Student: What chemical problem does this site pose for a binder?

Tutor: The target is a transposase IS200-like domain-containing protein from Gammaproteobacteria. The site spans helices and long loops, where charged and polar groups lie among aromatic and aliphatic side chains. A binder must cover the greasy parts without stranding the polar ones. All the structures and binding outcomes here are computer predictions, not measurements.

Student: The target sequence is: MGRSRYTITEPEKPHFLTCTVVEWLPLFTRPVLVDILFNAWRYQQAHQGLLLFGYVVLENHLHFVAQAPALDKCVSSFKSFTARQIIEALENANAESTLERLRFVKPMHKTDRVYQVWQEGSHAELVWNEAVMRQKLDYIHHNPVKRGYVDVGSTGDTPALAIMRGSAV

The starting 80-residue minibinder is: RELSAREALARLERTMRSPKARRAVRELAEYVEAEGRRTGLADRLGARASRFPRTGDVNVSIYDRRTGEVLDSFVVLDRR

Backbone model:
């Protein structure tokens, strides 16, 4: 078993994509960080030919169904661009404990000035027909329900959960 | 010629303005080298870097040169 079992083999076709924050940190409870994600997608739709069919943003990861002429490069640049902006936003907010959790640490020594936001690897599943597209968009639409988040004592409403989906079909 | 991750990170180190950022890139290069040996990918690893114009900070992507897959990425701060 390697790092990631999913790769983008047909980059021009739609894929179901997952991006997960390192250590599953709940970054997206902060609205300013969710805005960074949306701004990146808007840029890619305007300049990189991104077609965004649907998305859900959860507190510590996201799913989206998208297509682009070079989707693998779009996903790579999305991750790198948003990671840089997220670090800057957390610095501006003096989020020291969160930044420390994002600091790159390896067995031999702590690496000053180096950070990671996204878990390494690629997590993409090919969407090869309309039935699979519908299945993935339905999954995105119902993600919070499948997590058992609906509880009598909780409305479950963080700002990230309030904007966690968009319809594409 | 497409550079190996070792060569690309050595070049990146020389472009960093801050002494601490140069050390950070060198330490990152040591980590990438060790991971390449551990995973058996050493000869296939490439690195790309892009500088953010406003701050001078750098995104570093490590990728498999054979497949083009980005395997890992890092944010390196290059502030005075």

How do they meet?

Tutor: The binder's third strand runs along the target, with Val75 and Leu77 making backbone hydrogen bonds to target Tyr115 and Arg113. Its second helix lies near target Phe104. Each candidate is compared with the parent, the best design so far.

Student: Does E27D+L28E+S73N do anything to binding at all?

Tutor: Yes, it is predicted to weaken it greatly. No reliable pose emerges, so the new contacts are unknown. The parent's Glu27 and Leu28, in the second helix, only graze the target, while Ser73 has a backbone hydrogen bond to target Gln116. Charging a leucine position might unsettle the helix, but no change is isolated.

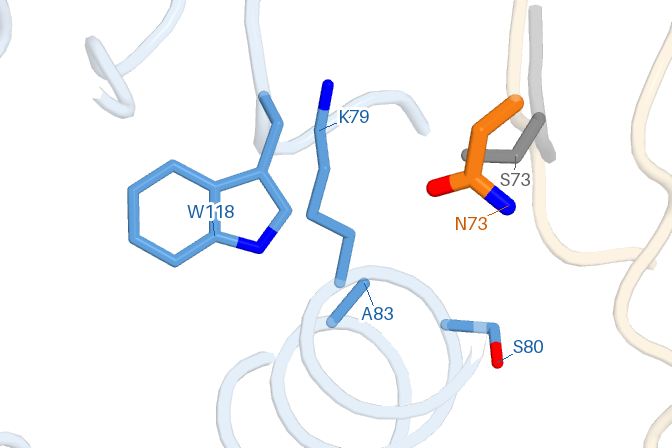
S73N near target Lys79, Ser80, Ala83 and Trp118, with the old side chain gray, the new one orange and target residues blue. In every panel, a dashed line is a polar contact in that particular model; the text goes by what most predictions agree on, which may be fewer bonds.

Student: Is the binder improved by A21I+R54L+L77N?

Tutor: It appears not; predicted binding worsens, and the pose is uncertain. Binder Ala21 has little contact to lose, but two loop residues have more: Arg54 forms a salt bridge with target Glu88, and Leu77 rests against target Arg113 and Tyr115. Leucine cannot form that bridge, and asparagine is a poor substitute for greasy packing.

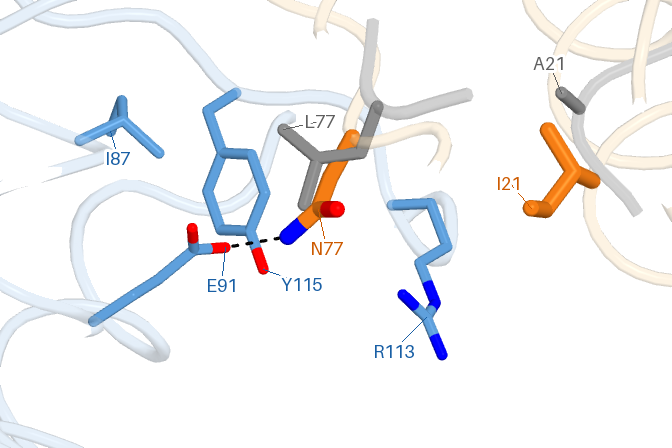
L77N and A21I with target Ile87, Glu91, Arg113 and Tyr115.

Student: Should S50T+V70E be avoided?

Tutor: No, it boosts predicted binding, and this becomes the parent. Binder position 50, in the first strand, makes no lasting contact either way. Loop residue Val70 only brushes the target, whereas Glu70 hydrogen-bonds to target Ser76. A carboxylate suits that hydroxyl, which plausibly explains the gain, though the changes come together.

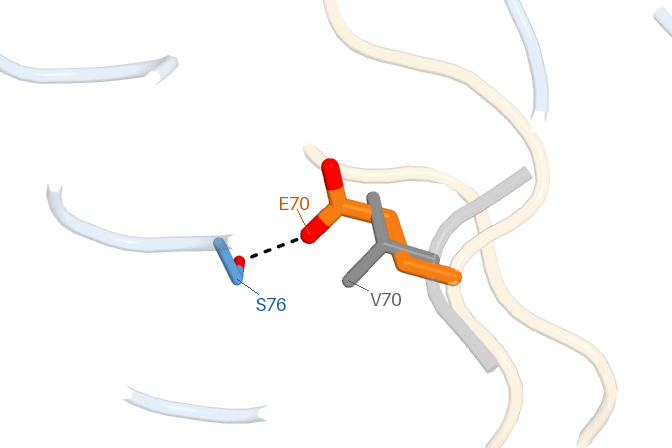
V70E beside target Ser76.

Student: What happens to affinity with Y31R+R44L?

Tutor: Predicted affinity falls sharply, with no dependable pose. R44L removes a positive charge near target Arg3, which sounds helpful. But the binder's helical Tyr31 lies against target Phe104, and trading that aromatic ring for a charged chain may cost more.

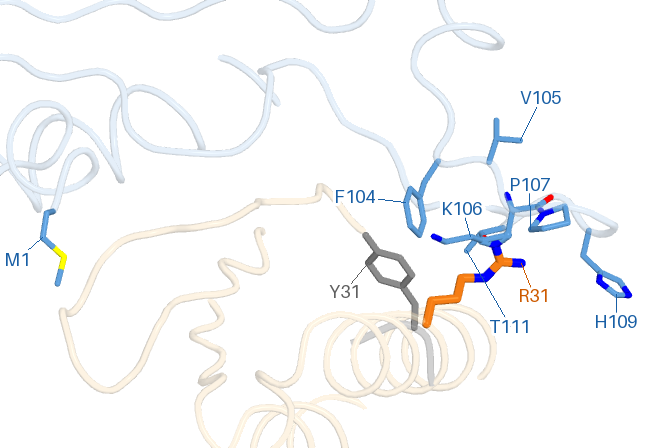
Y31R near target Phe104, Lys106 and His109.

Student: Does A24V+L28M+T39V outperform the parent?

Tutor: No, it underperforms in the prediction. All three sit in the binder's second helix. Val24 and Met28 now pack against target Val114, where their predecessors scarcely reach the target, and position 39 still just skims target Met1. The added contacts don't explain the loss.

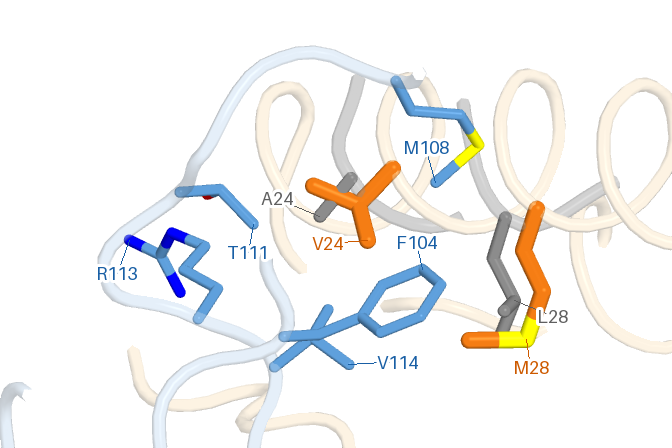
A24V and L28M with target Phe104, Arg113 and Val114.

Student: Briefly: R54F+S73A and binding?

Tutor: The pair impairs predicted binding. Binder Phe54 gives up the salt bridge to target Glu88, though it also removes a like charge near target Arg84. Binder Ala73 keeps the backbone bond to target Gln116, but the one between binder Leu71 and target Gly121 disappears, suggesting a less well seated strand.

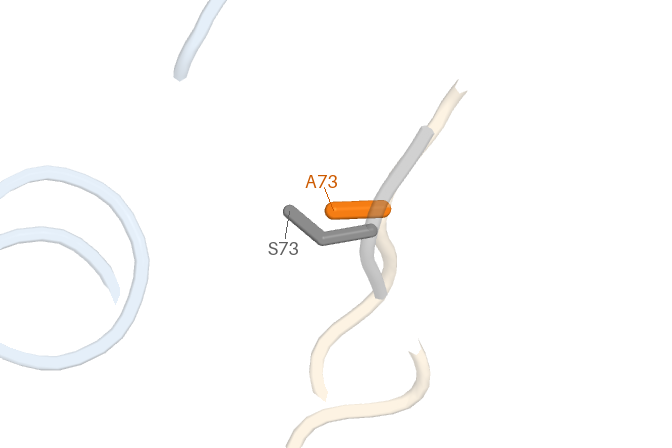
S73A, with no target residue close enough to be drawn.

Student: Does E27L+R54F make any difference?

Tutor: Not really, it's predicted to be neutral, so the parent stays. Binder Leu27 settles against target His109, which Glu27 hardly reaches, and Phe54 again loses the bridge. Either that bridge is dispensable or new packing compensates, including binder Ala24 on target Arg113 and binder Phe52 on target Ser80.

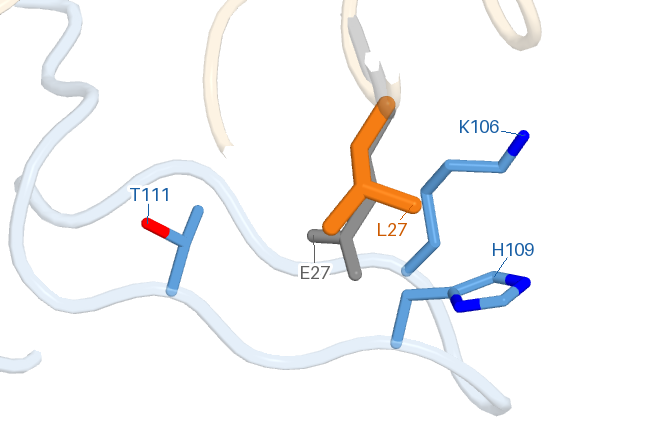
E27L near target Lys106, His109 and Thr111.

Student: Is A24V+L41M an improvement?

Tutor: It appears not; modelled binding worsens. Binder Val24 presses on target Arg113 and Val114, which alanine only grazes, while loop position 41 keeps its contact with target Arg3. Both candidates carrying Val24 lose ground, so extra bulk there may be unwelcome, although neither tests it alone.

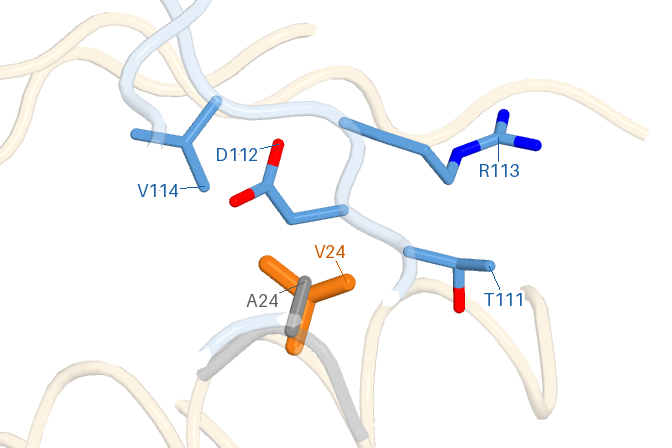
A24V with target Thr111, Asp112, Arg113 and Val114.

Student: Should we avoid R38N+F74I?

Tutor: Yes, predicted binding drops steeply, and no pose can be trusted. The binder's helical Arg38 is peripheral, but its third-strand Phe74 nestles among target Phe104, Val114 and Gln116. Isoleucine is greasy too, yet probably lacks the ring's reach and flat face.

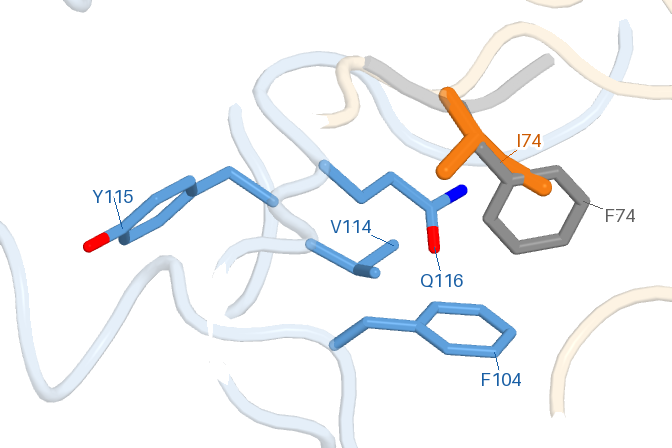
F74I among target Phe104, Val114, Tyr115 and Gln116.

Student: How does affinity respond to A24N+D72I?

Tutor: It is predicted to fall a long way. Binder Asn24 puts a polar amide against greasy target Val114. In the third strand, Ile72 removes a like charge near target Glu120 but loses Asp72's hydrogen bond to target Gln116. Binder residues 73 and 74 also lose their contacts with that glutamine, so the aspartate may help position the strand.

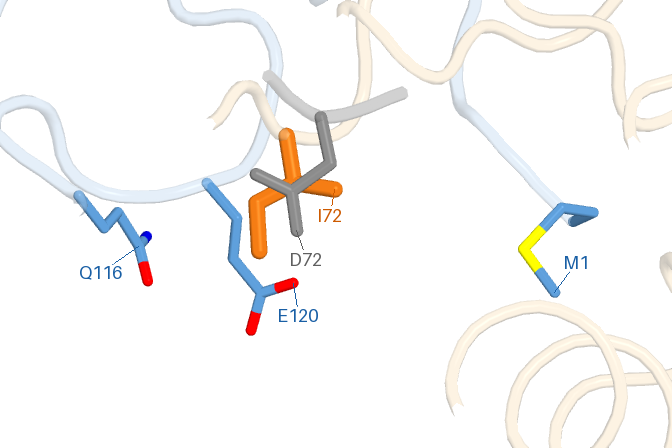
D72I with target Met1, Gln116 and Glu120.

Student: Does V32T+L45Q+V75I beat the parent?

Tutor: No, it is expected to bind less well. Binder Ile75 keeps its backbone bond and extends its packing from target Ala83 to Arg84 and Ile87. However, the binder's helical Val32 and first-strand Leu45 turn polar and release target Met1, as do several other residues. Losing that hydrophobic cluster may outweigh the added packing.

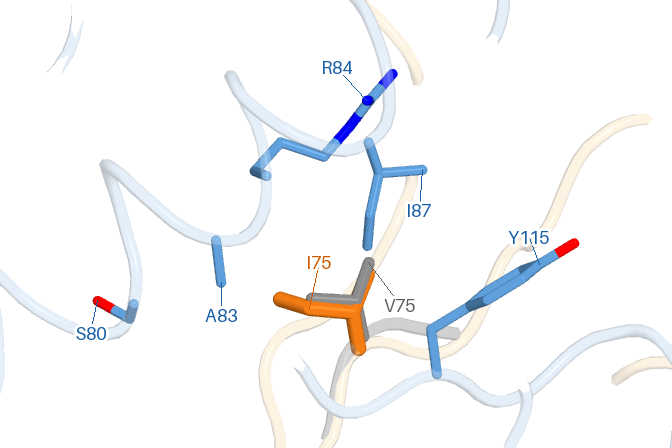
V75I with target Ala83, Arg84, Ile87 and Tyr115.

Student: And L28N+F52W+E70Y, in brief?

Tutor: It badly impairs predicted binding, leaving the pose unresolved. Tyrosine replaces the binder carboxylate that bonds to target Ser76, tryptophan enlarges a first-strand ring lying on target Phe81 and Arg84, and a helical leucine turns polar. Any of these could be responsible.

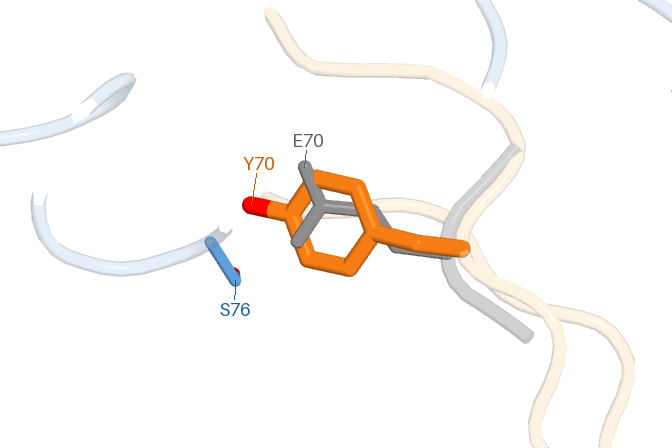
E70Y near target Ser76, with the variant laid onto the parent's pose.

Student: Does V32L+N59L affect binding?

Tutor: Yes, the prediction is much weaker, with no convincing pose. In the parent, Val32 touches target Met1, and second-strand Asn59 lies against target Ser80. Leucine offers that serine's hydroxyl no polar partner, though the larger side chain at binder position 32 could also interfere.

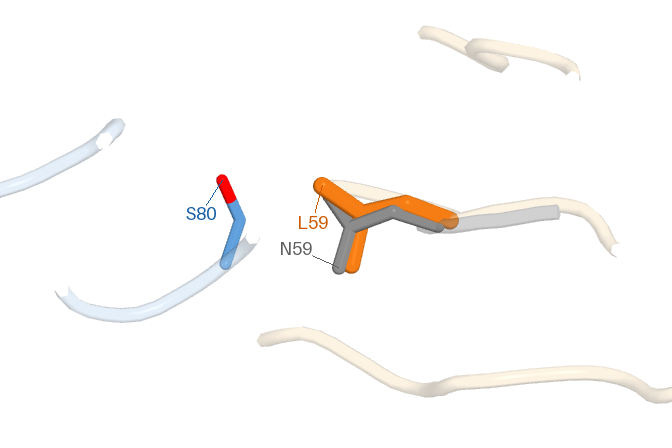
N59L beside target Ser80.

Student: Is the binder improved by R54K+T55S+S73D?

Tutor: It appears not; predicted binding worsens greatly, although the changes look mild. Binder Lys54 fails to hold target Glu88. Its loop neighbor Ser55 keeps threonine's hydrogen bond to target Arg84 but not its packing. Binder Asp73 retains the backbone bond, with no partner evident for its charge. These shifts don't clearly explain so large a drop.

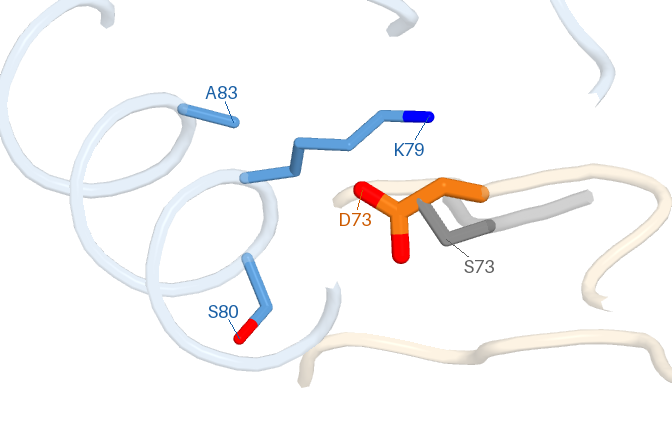
S73D near target Lys79, Ser80 and Ala83.

Student: Should N59H+L71Y be avoided?

Tutor: Yes, computed binding drops heavily. Binder His59 adds a hydrogen bond to target Ser80, but third-strand Tyr71 loses leucine's backbone bond to target Gly121. Binder Glu70 swaps target Ser76 for a salt bridge with Lys79, and binder Glu69 bonds to target Thr7. The new polar contacts apparently cannot make up for a disturbed strand end.

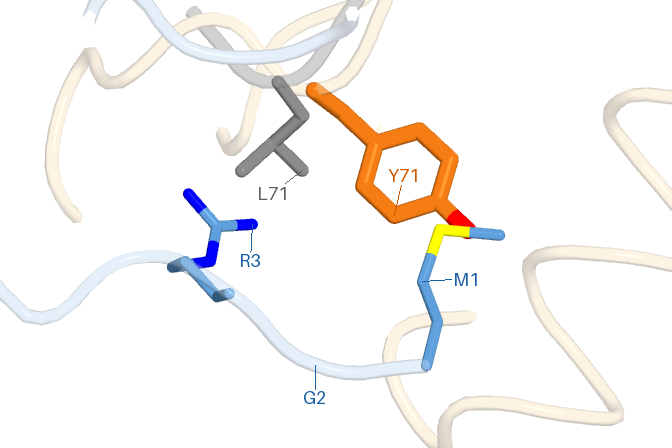
L71Y near target Met1, Gly2 and Arg3.

Student: What happens to affinity when E27R+S61A+S73N is introduced?

Tutor: Predicted affinity rises greatly, making this the parent. Where Glu27 only skims the target loop, Arg27 lies along its Met108 and His109 and forms a salt bridge with its Asp112. A long, positively tipped chain suits that combination. Binder Asn73 trades the backbone bond to target Gln116 for a hydrogen bond to Ser80, while second-strand position 61 stays out of contact.

Credit cannot be divided, but S73N also appears in the first candidate, so its effect evidently depends on its company.

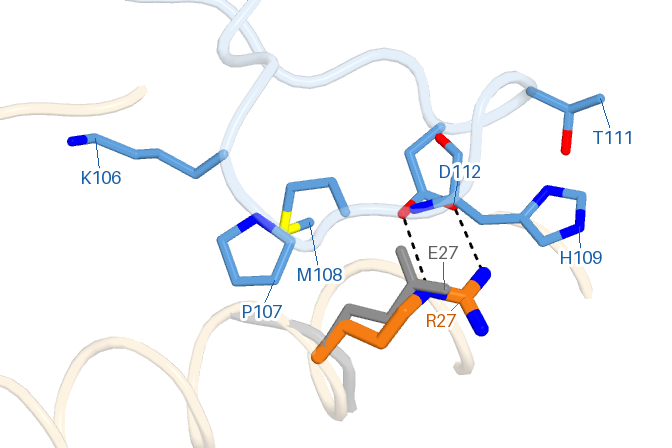
E27R with target Met108, His109 and Asp112.

Student: Does T39R+T55S outperform this parent?

Tutor: No, it is predicted to underperform. Neither binder threonine has a stable contact in this parent. Arg39 gains a salt bridge to target Glu120, and Ser55 a hydrogen bond to target Arg84. Yet binder Arg27 loses its packing on target Met108 and His109, and binder Ala24 leaves target Asp112, perhaps a poor exchange.

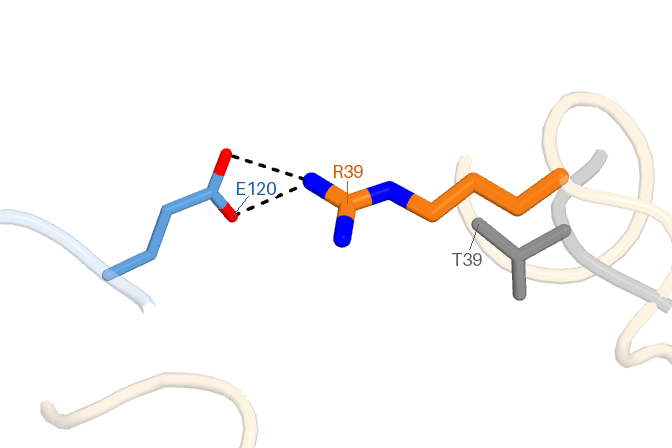
T39R beside target Glu120.

Student: Briefly: A24S+E69M and binding?

Tutor: No effect to speak of is predicted, so the parent stays. Binder Ser24 keeps alanine's packing on target Asp112 and adds a hydrogen bond. Loop residue Met69 extends glutamate's contact with target Thr7 to Ile8. Both seem tolerated, with no net benefit.

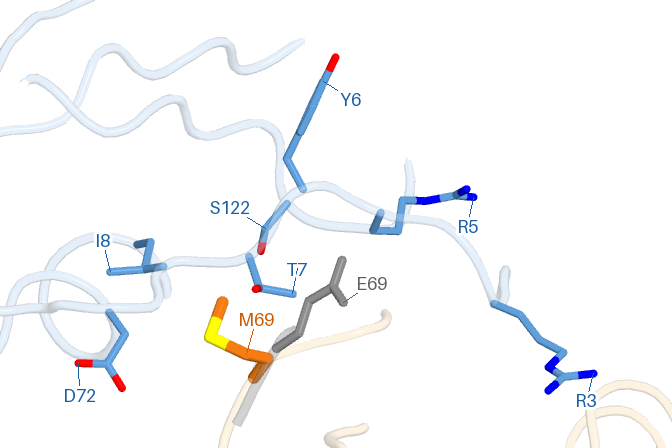
E69M near target Tyr6, Thr7 and Ile8.

Student: Which design comes out best?

Tutor: The one carrying S50T+V70E and E27R+S61A+S73N. It is predicted to bind far better than the start, with a confidently modelled interface.

Its sequence is: RELSAREALARLERTMRSPKARRAVRRLAEYVEAEGRRTGLADRLGARATRFPRTGDVNVAIYDRRTGEELDNFVVLDRR

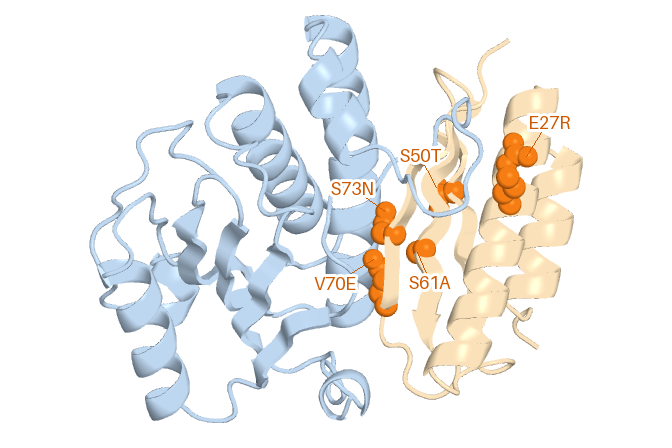
The whole final complex, with the target pale blue, the binder pale orange and side chains that differ from the start as orange spheres.

Student: So what does this target want from a binder?

Tutor: The predictions favor a well seated strand, with backbone bonds from binder Leu71, Val75 and Leu77 to target Gly121, Tyr115 and Arg113. They favor aromatic rings at binder positions 31 and 74 against target Phe104, and aliphatic side chains at 75 and 77.

Around that core, they favor matched polar groups: binder Arg27 for target Asp112, Glu70 for Ser76, Asp72 for Gln116, and Asn59 and Asn73 for Ser80. Binder Arg54 and Arg79 pair with target Glu88 and Glu91, though Arg54 can be lost without a net penalty in one setting.

They argue against anything larger than alanine or serine at binder position 24, replacing Leu28 or the core rings, and adding contacts that dislodge existing ones. Since changes always come in groups, each single-position preference remains an inference.